The starting design is a 75-residue minibinder that lays its β-strands and a loop against a bacterial DUF218 domain-containing protein.

Target sequence: MKVLIVLGSPNSETGDLGQVALDRLEYCFDIFESKDNCIICTGGFGEHFNTAPLPHADYAIKYLKEKGLSAENFLESALSANTVEDAVLSKKIVLGHNLNAVVVITSDYHVERVKLIFDEILGFDQMEYVGVKHDISEEEMVKLLEHEKKAINAILSKGLYY

Starting design: MEEVSVKGFNPEKKQYLIADAYAKDGKAHLYTFLVYGDGSSTSEIDATPKTKEELIEVAAKVLAEMGYTDVEEID

Predicted structure:
Amino acid sequence: MKVLIVLGSPNSETGDLGQVALDRLEYCFDIFESKDNCIICTGGFGEHFNTAPLPHADYAIKYLKEKGLSAENFLESALSANTVEDAVLSKKIVLGHNLNAVVVITSDYHVERVKLIFDEILGFDQMEYVGVKHDISEEEMVKLLEHEKKAINAILSKGLYY
Amino acid sequence: MEEVSVKGFNPEKKQYLIADAYAKDGKAHLYTFLVYGDGSSTSEIDATPKTKEELIEVAAKVLAEMGYTDVEEID
């Protein structure tokens, strides 16, 4: 049994999924195999992440169910406020199940930072990281990558809090 | 004026926030983003910093209002 951990991204105050979240969820749906896969959706609440009435993961699960998945395809949700909590809460869920592989689904510009965090906190033997592509201009992508580099350097110098 | 980057820490959230700041047209422009997450935001502050140090002070004040203290400049 392989688990697909789909990392959340900011949603609107009314719970509308942004294009980043939709792209990650579409990839998850496209690779999903009902007989060998299960899904963890991440994301709870946070001022710069989700101020809507329900956890981000609830909106993500609703989207995937509308595409044809059923409740039995999901494990518990990781109701996290940030990427470090994504890894901490996902670890607890993963270790509570008999799984032999983990796939973490995030964005191409973010995947290096996600790998840095998940390798330290979860550190599962069979781990794969997927960075989904988005329709983002080259100029915006350069800025995102510059910001990612600064965040990665901060982690390398200060470590992780968990 | 050149861009500056600063980093602050919020002990309650166990989170770092980085701000990239520059001055233009009588305003300080900030882009803030989480070290441990995807969250980001933009803001404009009515301020006319004339030195790098003044721009850092504007950014540190914004971070402090958000709960991020111990602000330091980063590369």

All structures and binding effects here come from computed models of the complex, not from measurements.

The binder's strands follow a helical stretch of the target: binder Y31 and F33 rest on target H147, binder S5 and D20 bond to target K150, and binder K7 and Y16 meet target K158. In the loop after strand 3, binder V35 and Y36 sit among hydrophobic target side chains, while binder D38 pairs with target R24. Each candidate is compared with the best so far, called the working design.

Problem: What does Y31H+V35M do, in strand 3 and the following loop?

Solution: It is predicted to be very damaging. Originally Y31 lies against target H147, and V35 against target A154 and I155, but the mutant cannot be placed reliably. A longer methionine may crowd the helix, though either mutation could be responsible.

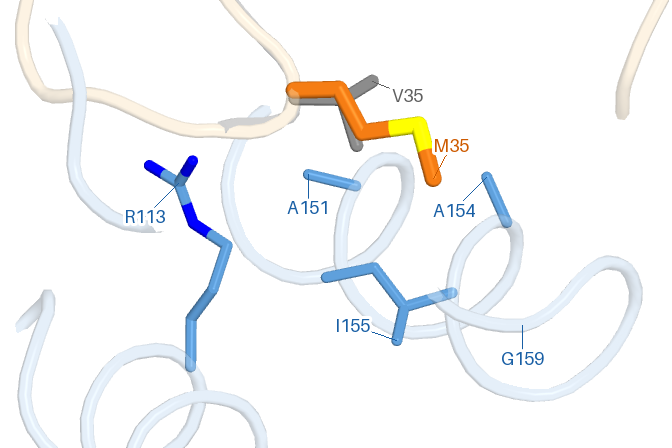
V35M, with the old side chain gray, the new one orange, and target residues including A154 and I155 blue. The close-ups each come from a single predicted structure, whose polar contacts are dashed; the text goes by what most predictions agree on, which may be fewer bonds.

Problem: How does the loop mutation G39S fare?

Solution: It is predicted to be tolerated, with no real gain, and is not kept. Glycine only grazes target P10 and H48, and serine is similarly peripheral. Binder K13 loses its salt bridge to target E47 at little apparent cost.

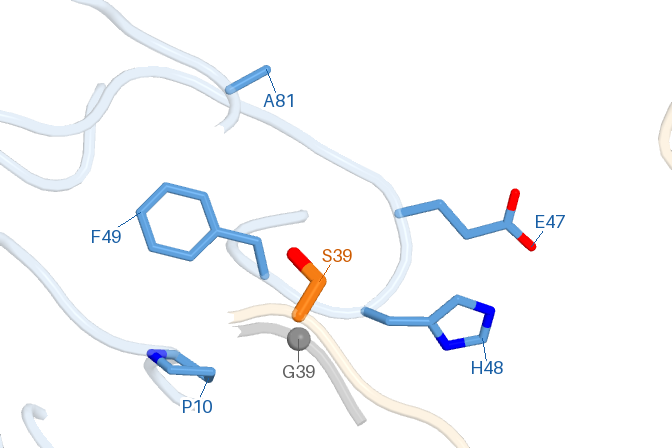
G39S near target P10, E47, H48 and F49.

Problem: What follows from F9M+D75E, in strand 1 and at the C-terminus?

Solution: The predicted effect is negative, and the binder's placement becomes uncertain. F9 originally leans on target Y161, whereas D75 hardly reaches the target, so losing the aromatic ring is the likelier, though unproven, cause.

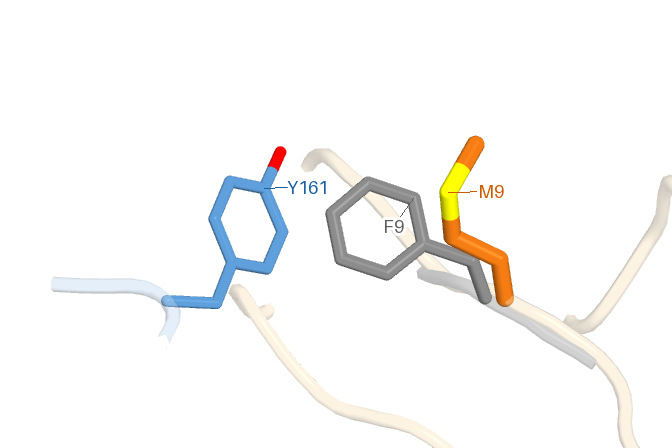
F9M beside target Y161.

Problem: How does Y36P+D75S compare with the working design?

Solution: It is predicted to be very harmful, leaving no dependable binding arrangement. Y36 normally nestles against target V84, I155 and L160 and makes a backbone hydrogen bond with target T83. Proline lacks both the aromatic ring and a backbone NH, which probably matters more than the terminal change.

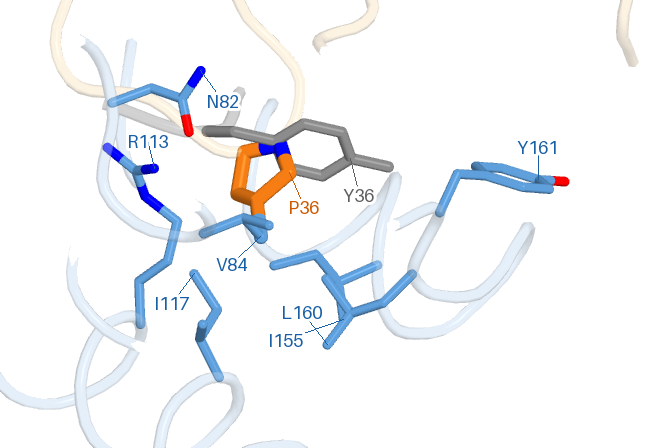
Y36P among target V84, I155, L160 and Y161.

Problem: And S5E+Y36L, in strand 1 and the loop?

Solution: The predicted effect is strongly negative, again without a credible complex. Leucine is hydrophobic but cannot reproduce tyrosine's side-chain hydrogen bond to the backbone of target G159. The serine that bonds to target K150 also goes, so the blame cannot be assigned.

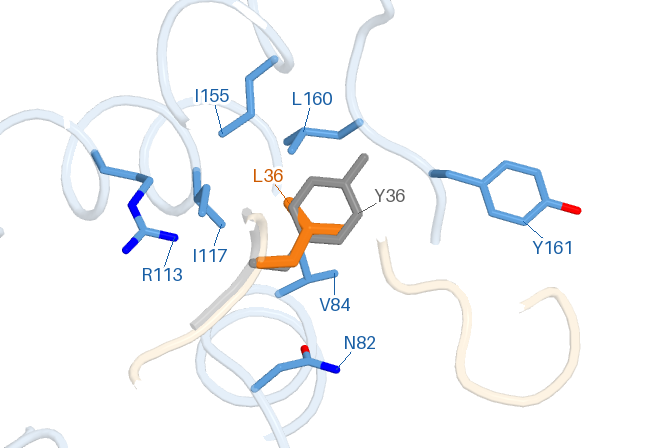
Y36L among target V84, I155 and L160.

Problem: What happens with D20L in strand 2?

Solution: It is predicted to be harmless but no better, and is set aside. Leucine gives up a hydrogen bond to target H147 and a salt bridge to target K150 while still touching that lysine. These polar bonds appear dispensable.

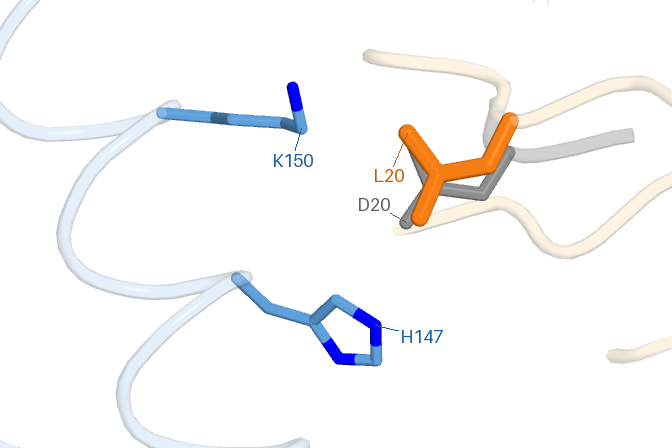
D20L beside target H147 and K150.

Problem: What does V35A do on its own?

Solution: It is predicted to be harmful, and no reliable placement emerges. Alanine lacks the two methyl groups valine presents to target A154 and I155, and probably leaves this hydrophobic patch underfilled.

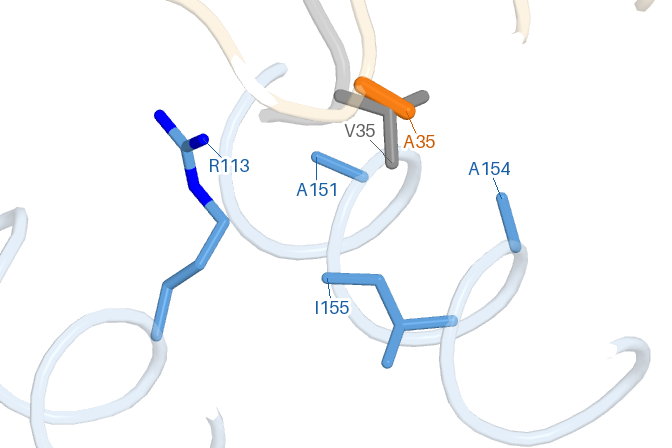
V35A near target R113, A151, A154 and I155.

Problem: How does K7E in strand 1 turn out?

Solution: It is predicted to be highly advantageous and enters the working design. Lysine places a positive charge beside target K158, whereas glutamate forms a salt bridge with it. Turning repulsion into attraction plausibly explains the gain, despite losses elsewhere that include the bridge from binder D38 to target R24.

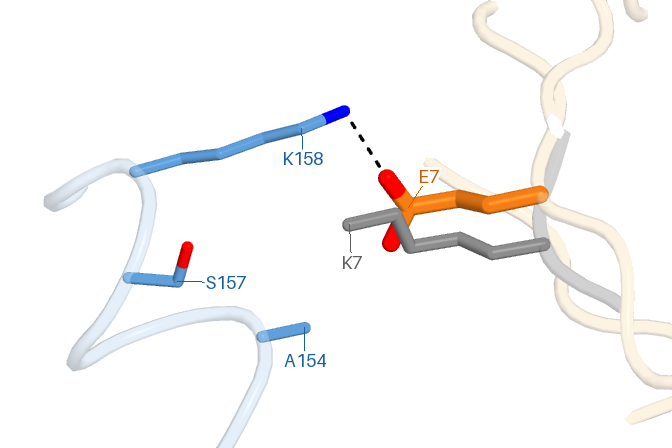
K7E beside target A154, S157 and K158.

Problem: What comes of adding F33R+G37S, in strand 3 and the loop?

Solution: The pair is predicted to be very damaging, with no trustworthy complex. F33 had covered target H147 and K150, where arginine would bring like charges together. Serine may also strain the loop where G37's backbone bonds to target R113.

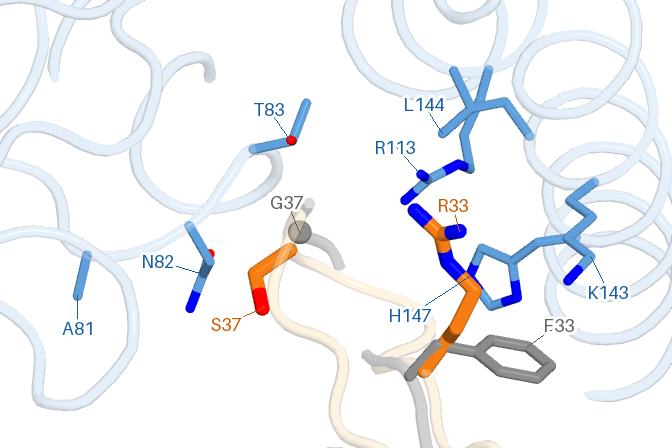
F33R+G37S with target N82, T83, R113 and H147.

Problem: What is the effect of the adjacent mutations L34Y+V35W?

Solution: The predicted effect is strongly negative, and the binder's position is unresolved. Both original residues hold target R113 through their backbones, and V35 fits against target A151, A154 and I155. Tryptophan is plausibly too bulky there, although its effect is not isolated.

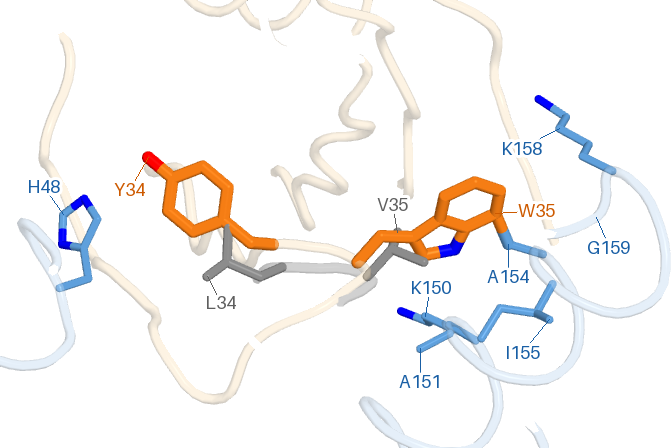
L34Y+V35W with target H48, A151, A154 and I155.

Problem: Where does F9I+F33H leave the design?

Solution: It is predicted to be very harmful. Isoleucine preserves the contact with target Y161, while histidine keeps target H147 but loses target K150. That points tentatively to position 33, where a smaller, more polar ring covers less of the helix.

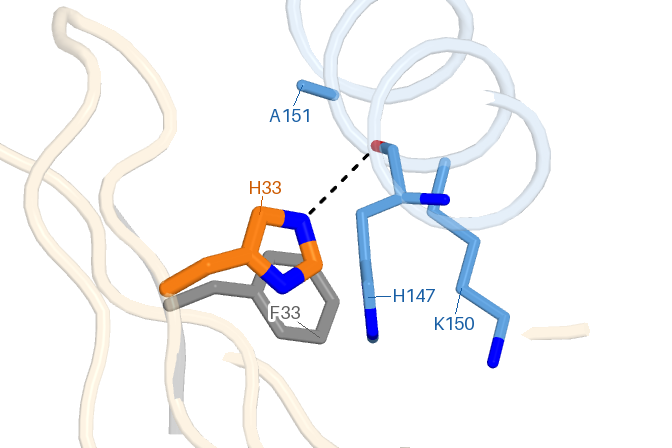
F33H beside target H147, K150 and A151.

Problem: How does I18V+D38E perform, in strand 2 and the loop?

Solution: It is predicted to be helpful, and both mutations are kept. Position 18 goes from marginal contact to none that persists. D38, by now paired with target R113 but close to the negative target E148, gives way to a glutamate that bridges to target R24 and hydrogen-bonds to target Y109. The extra reach may explain the gain, though I18V could contribute.

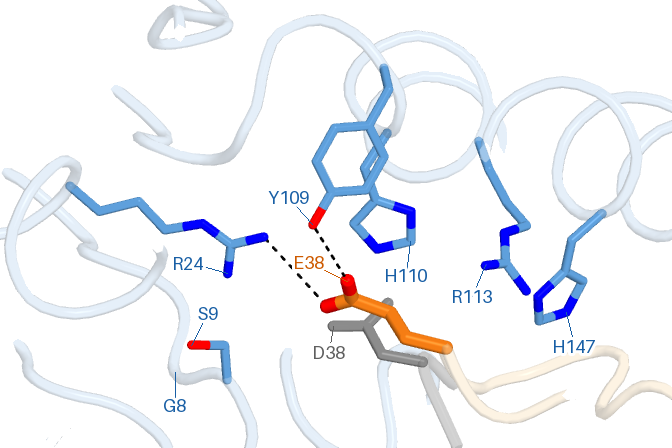
D38E among target R24, Y109, H110 and R113.

Problem: What about F33L+S40L, in strands 3 and 4?

Solution: This candidate is predicted to be very damaging. F33 spans target H147, K150 and A151, but leucine retains only H147. L40 also makes less contact with that histidine than serine does, so both changes may loosen the fit.

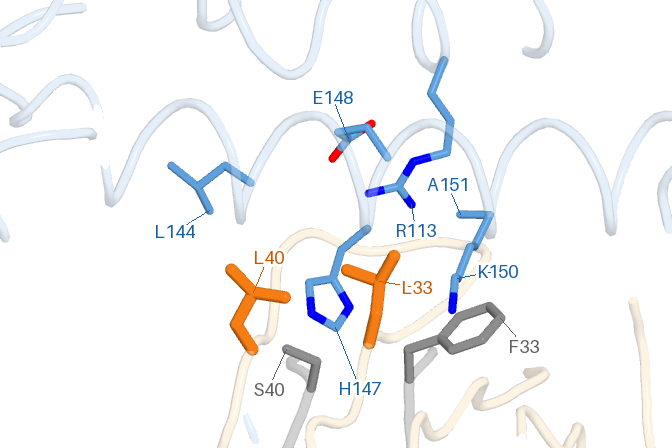
F33L+S40L along target L144, H147, K150 and A151.

Problem: What results from Q15L+Y16F in strand 2?

Solution: The predicted effect is positive, and both join the working design. Position 15 still only brushes target N82, and phenylalanine keeps tyrosine's packing on target K158 and Y161. Elsewhere, binder S5 regains its hydrogen bond to target K150 amid other gains and losses, but the contacts offer no clear explanation.

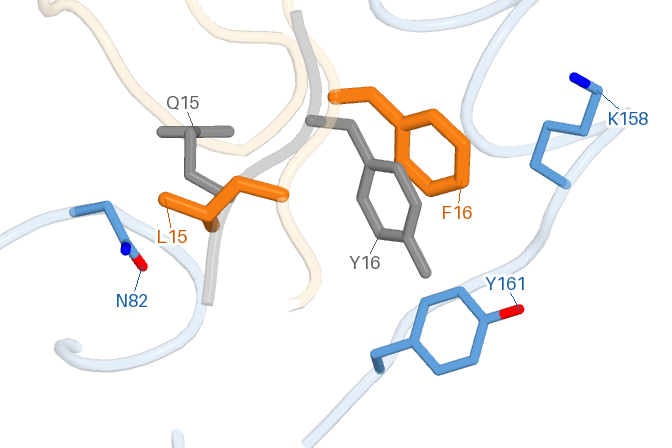
Q15L+Y16F with target N82, K158 and Y161.

Problem: How does F9M+K14I fare, in strands 1 and 2?

Solution: It is predicted to be very harmful, with no convincing placement. F9 and K14 both press against target Y161, so replacing them together may remove the support around that ring.

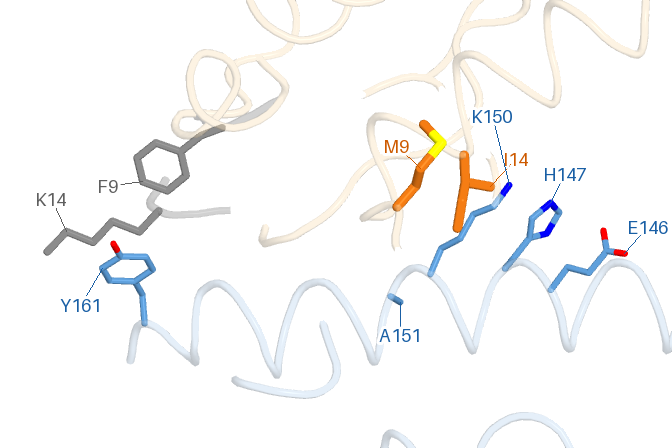
F9M+K14I laid onto the earlier design's pose, with target H147, K150 and Y161.

Problem: What does L34Y+E38Y do?

Solution: It is predicted to be tolerated, without improvement, and is not kept. Y34 retains the backbone bond to target R113 and adds packing on target H48. Y38 trades target R24, Y109 and H110 for new partners, including hydrogen bonds to target T42, S80 and D86. Binder Y36 and G37 lose contacts, so gains and losses may cancel.

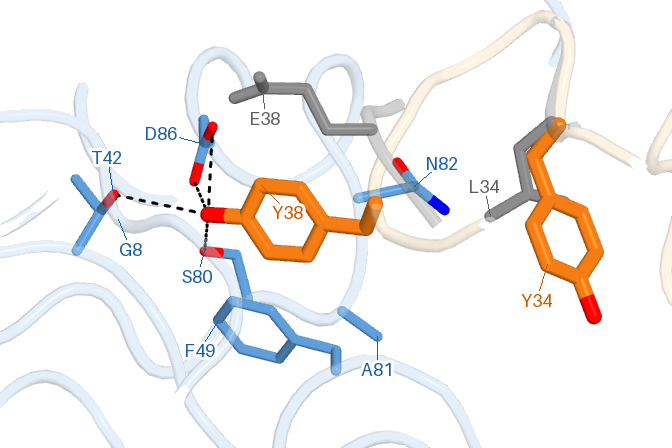
L34Y+E38Y with target T42, F49, S80 and D86.

Problem: How does F33Q+V35I compare?

Solution: The predicted effect is strongly negative. Glutamine loses target K150, isoleucine loses target I155, and binder F16 comes away from target K158 and Y161. Either mutation might unseat the binder's sheet.

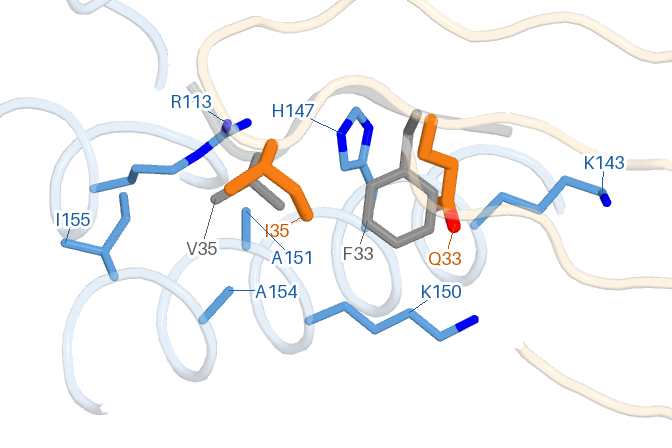
F33Q+V35I along target H147, K150, A154 and I155.

Problem: What follows from F33N+E38S?

Solution: It is predicted to be very damaging, and the complex cannot be modelled with confidence. These short polar residues probably replace neither F33's packing on target H147 and K150 nor E38's reach to target R24 and Y109.

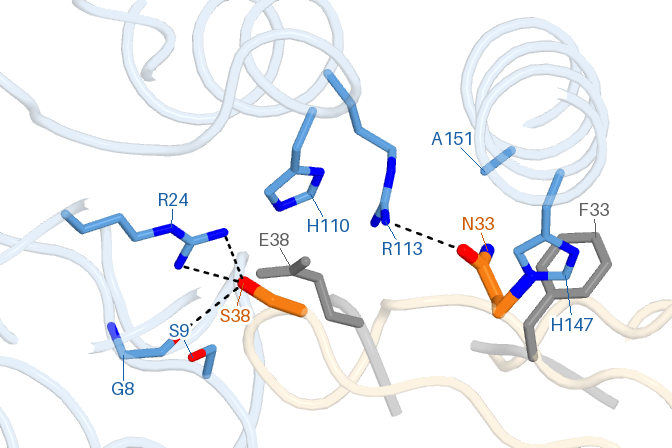
F33N+E38S with target R24, H110, R113 and H147.

The best design overall carries K7E+Q15L+Y16F+I18V+D38E. Its interface is modelled confidently, and it is predicted to bind far better than the start.

Final sequence: MEEVSVEGFNPEKKLFLVADAYAKDGKAHLYTFLVYGEGSSTSEIDATPKTKEELIEVAAKVLAEMGYTDVEEID

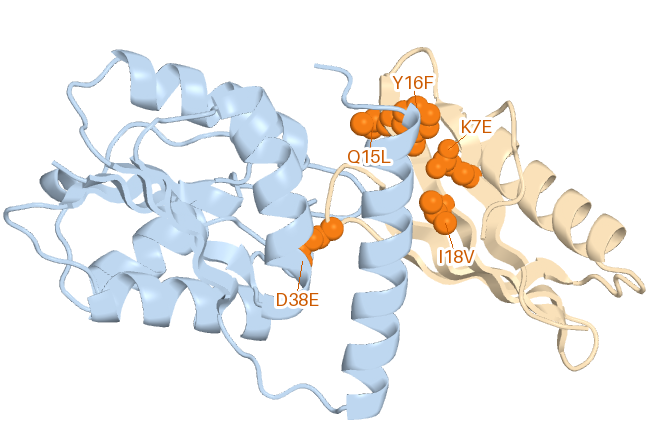
The final complex, with the target pale blue, the binder pale orange and the mutated side chains as orange spheres.

Against this target, the predictions favor an acidic residue at binder position 7, opposite target K158, the clearest single gain. They also favor a closely fitted hydrophobic core: binder F33 on target H147 and K150, binder V35 on target A151, A154 and I155, and binder Y36 among target V84, I155 and L160, with the neighbouring binder backbone bonded to target R113 and T83.

Around that core, aromatic rings at binder positions 9 and 16 appear to suit target Y161. Glutamate at binder position 38 reaches target R24 and Y109, although tyrosine is tolerated there alongside L34Y. Binder positions 20 and 39 show some latitude.

The predictions argue against a positive charge at binder position 7 and against shrinking V35. On the less direct evidence of paired mutations, they also discourage enlarging V35 or replacing the binder's F9, F33 or Y36.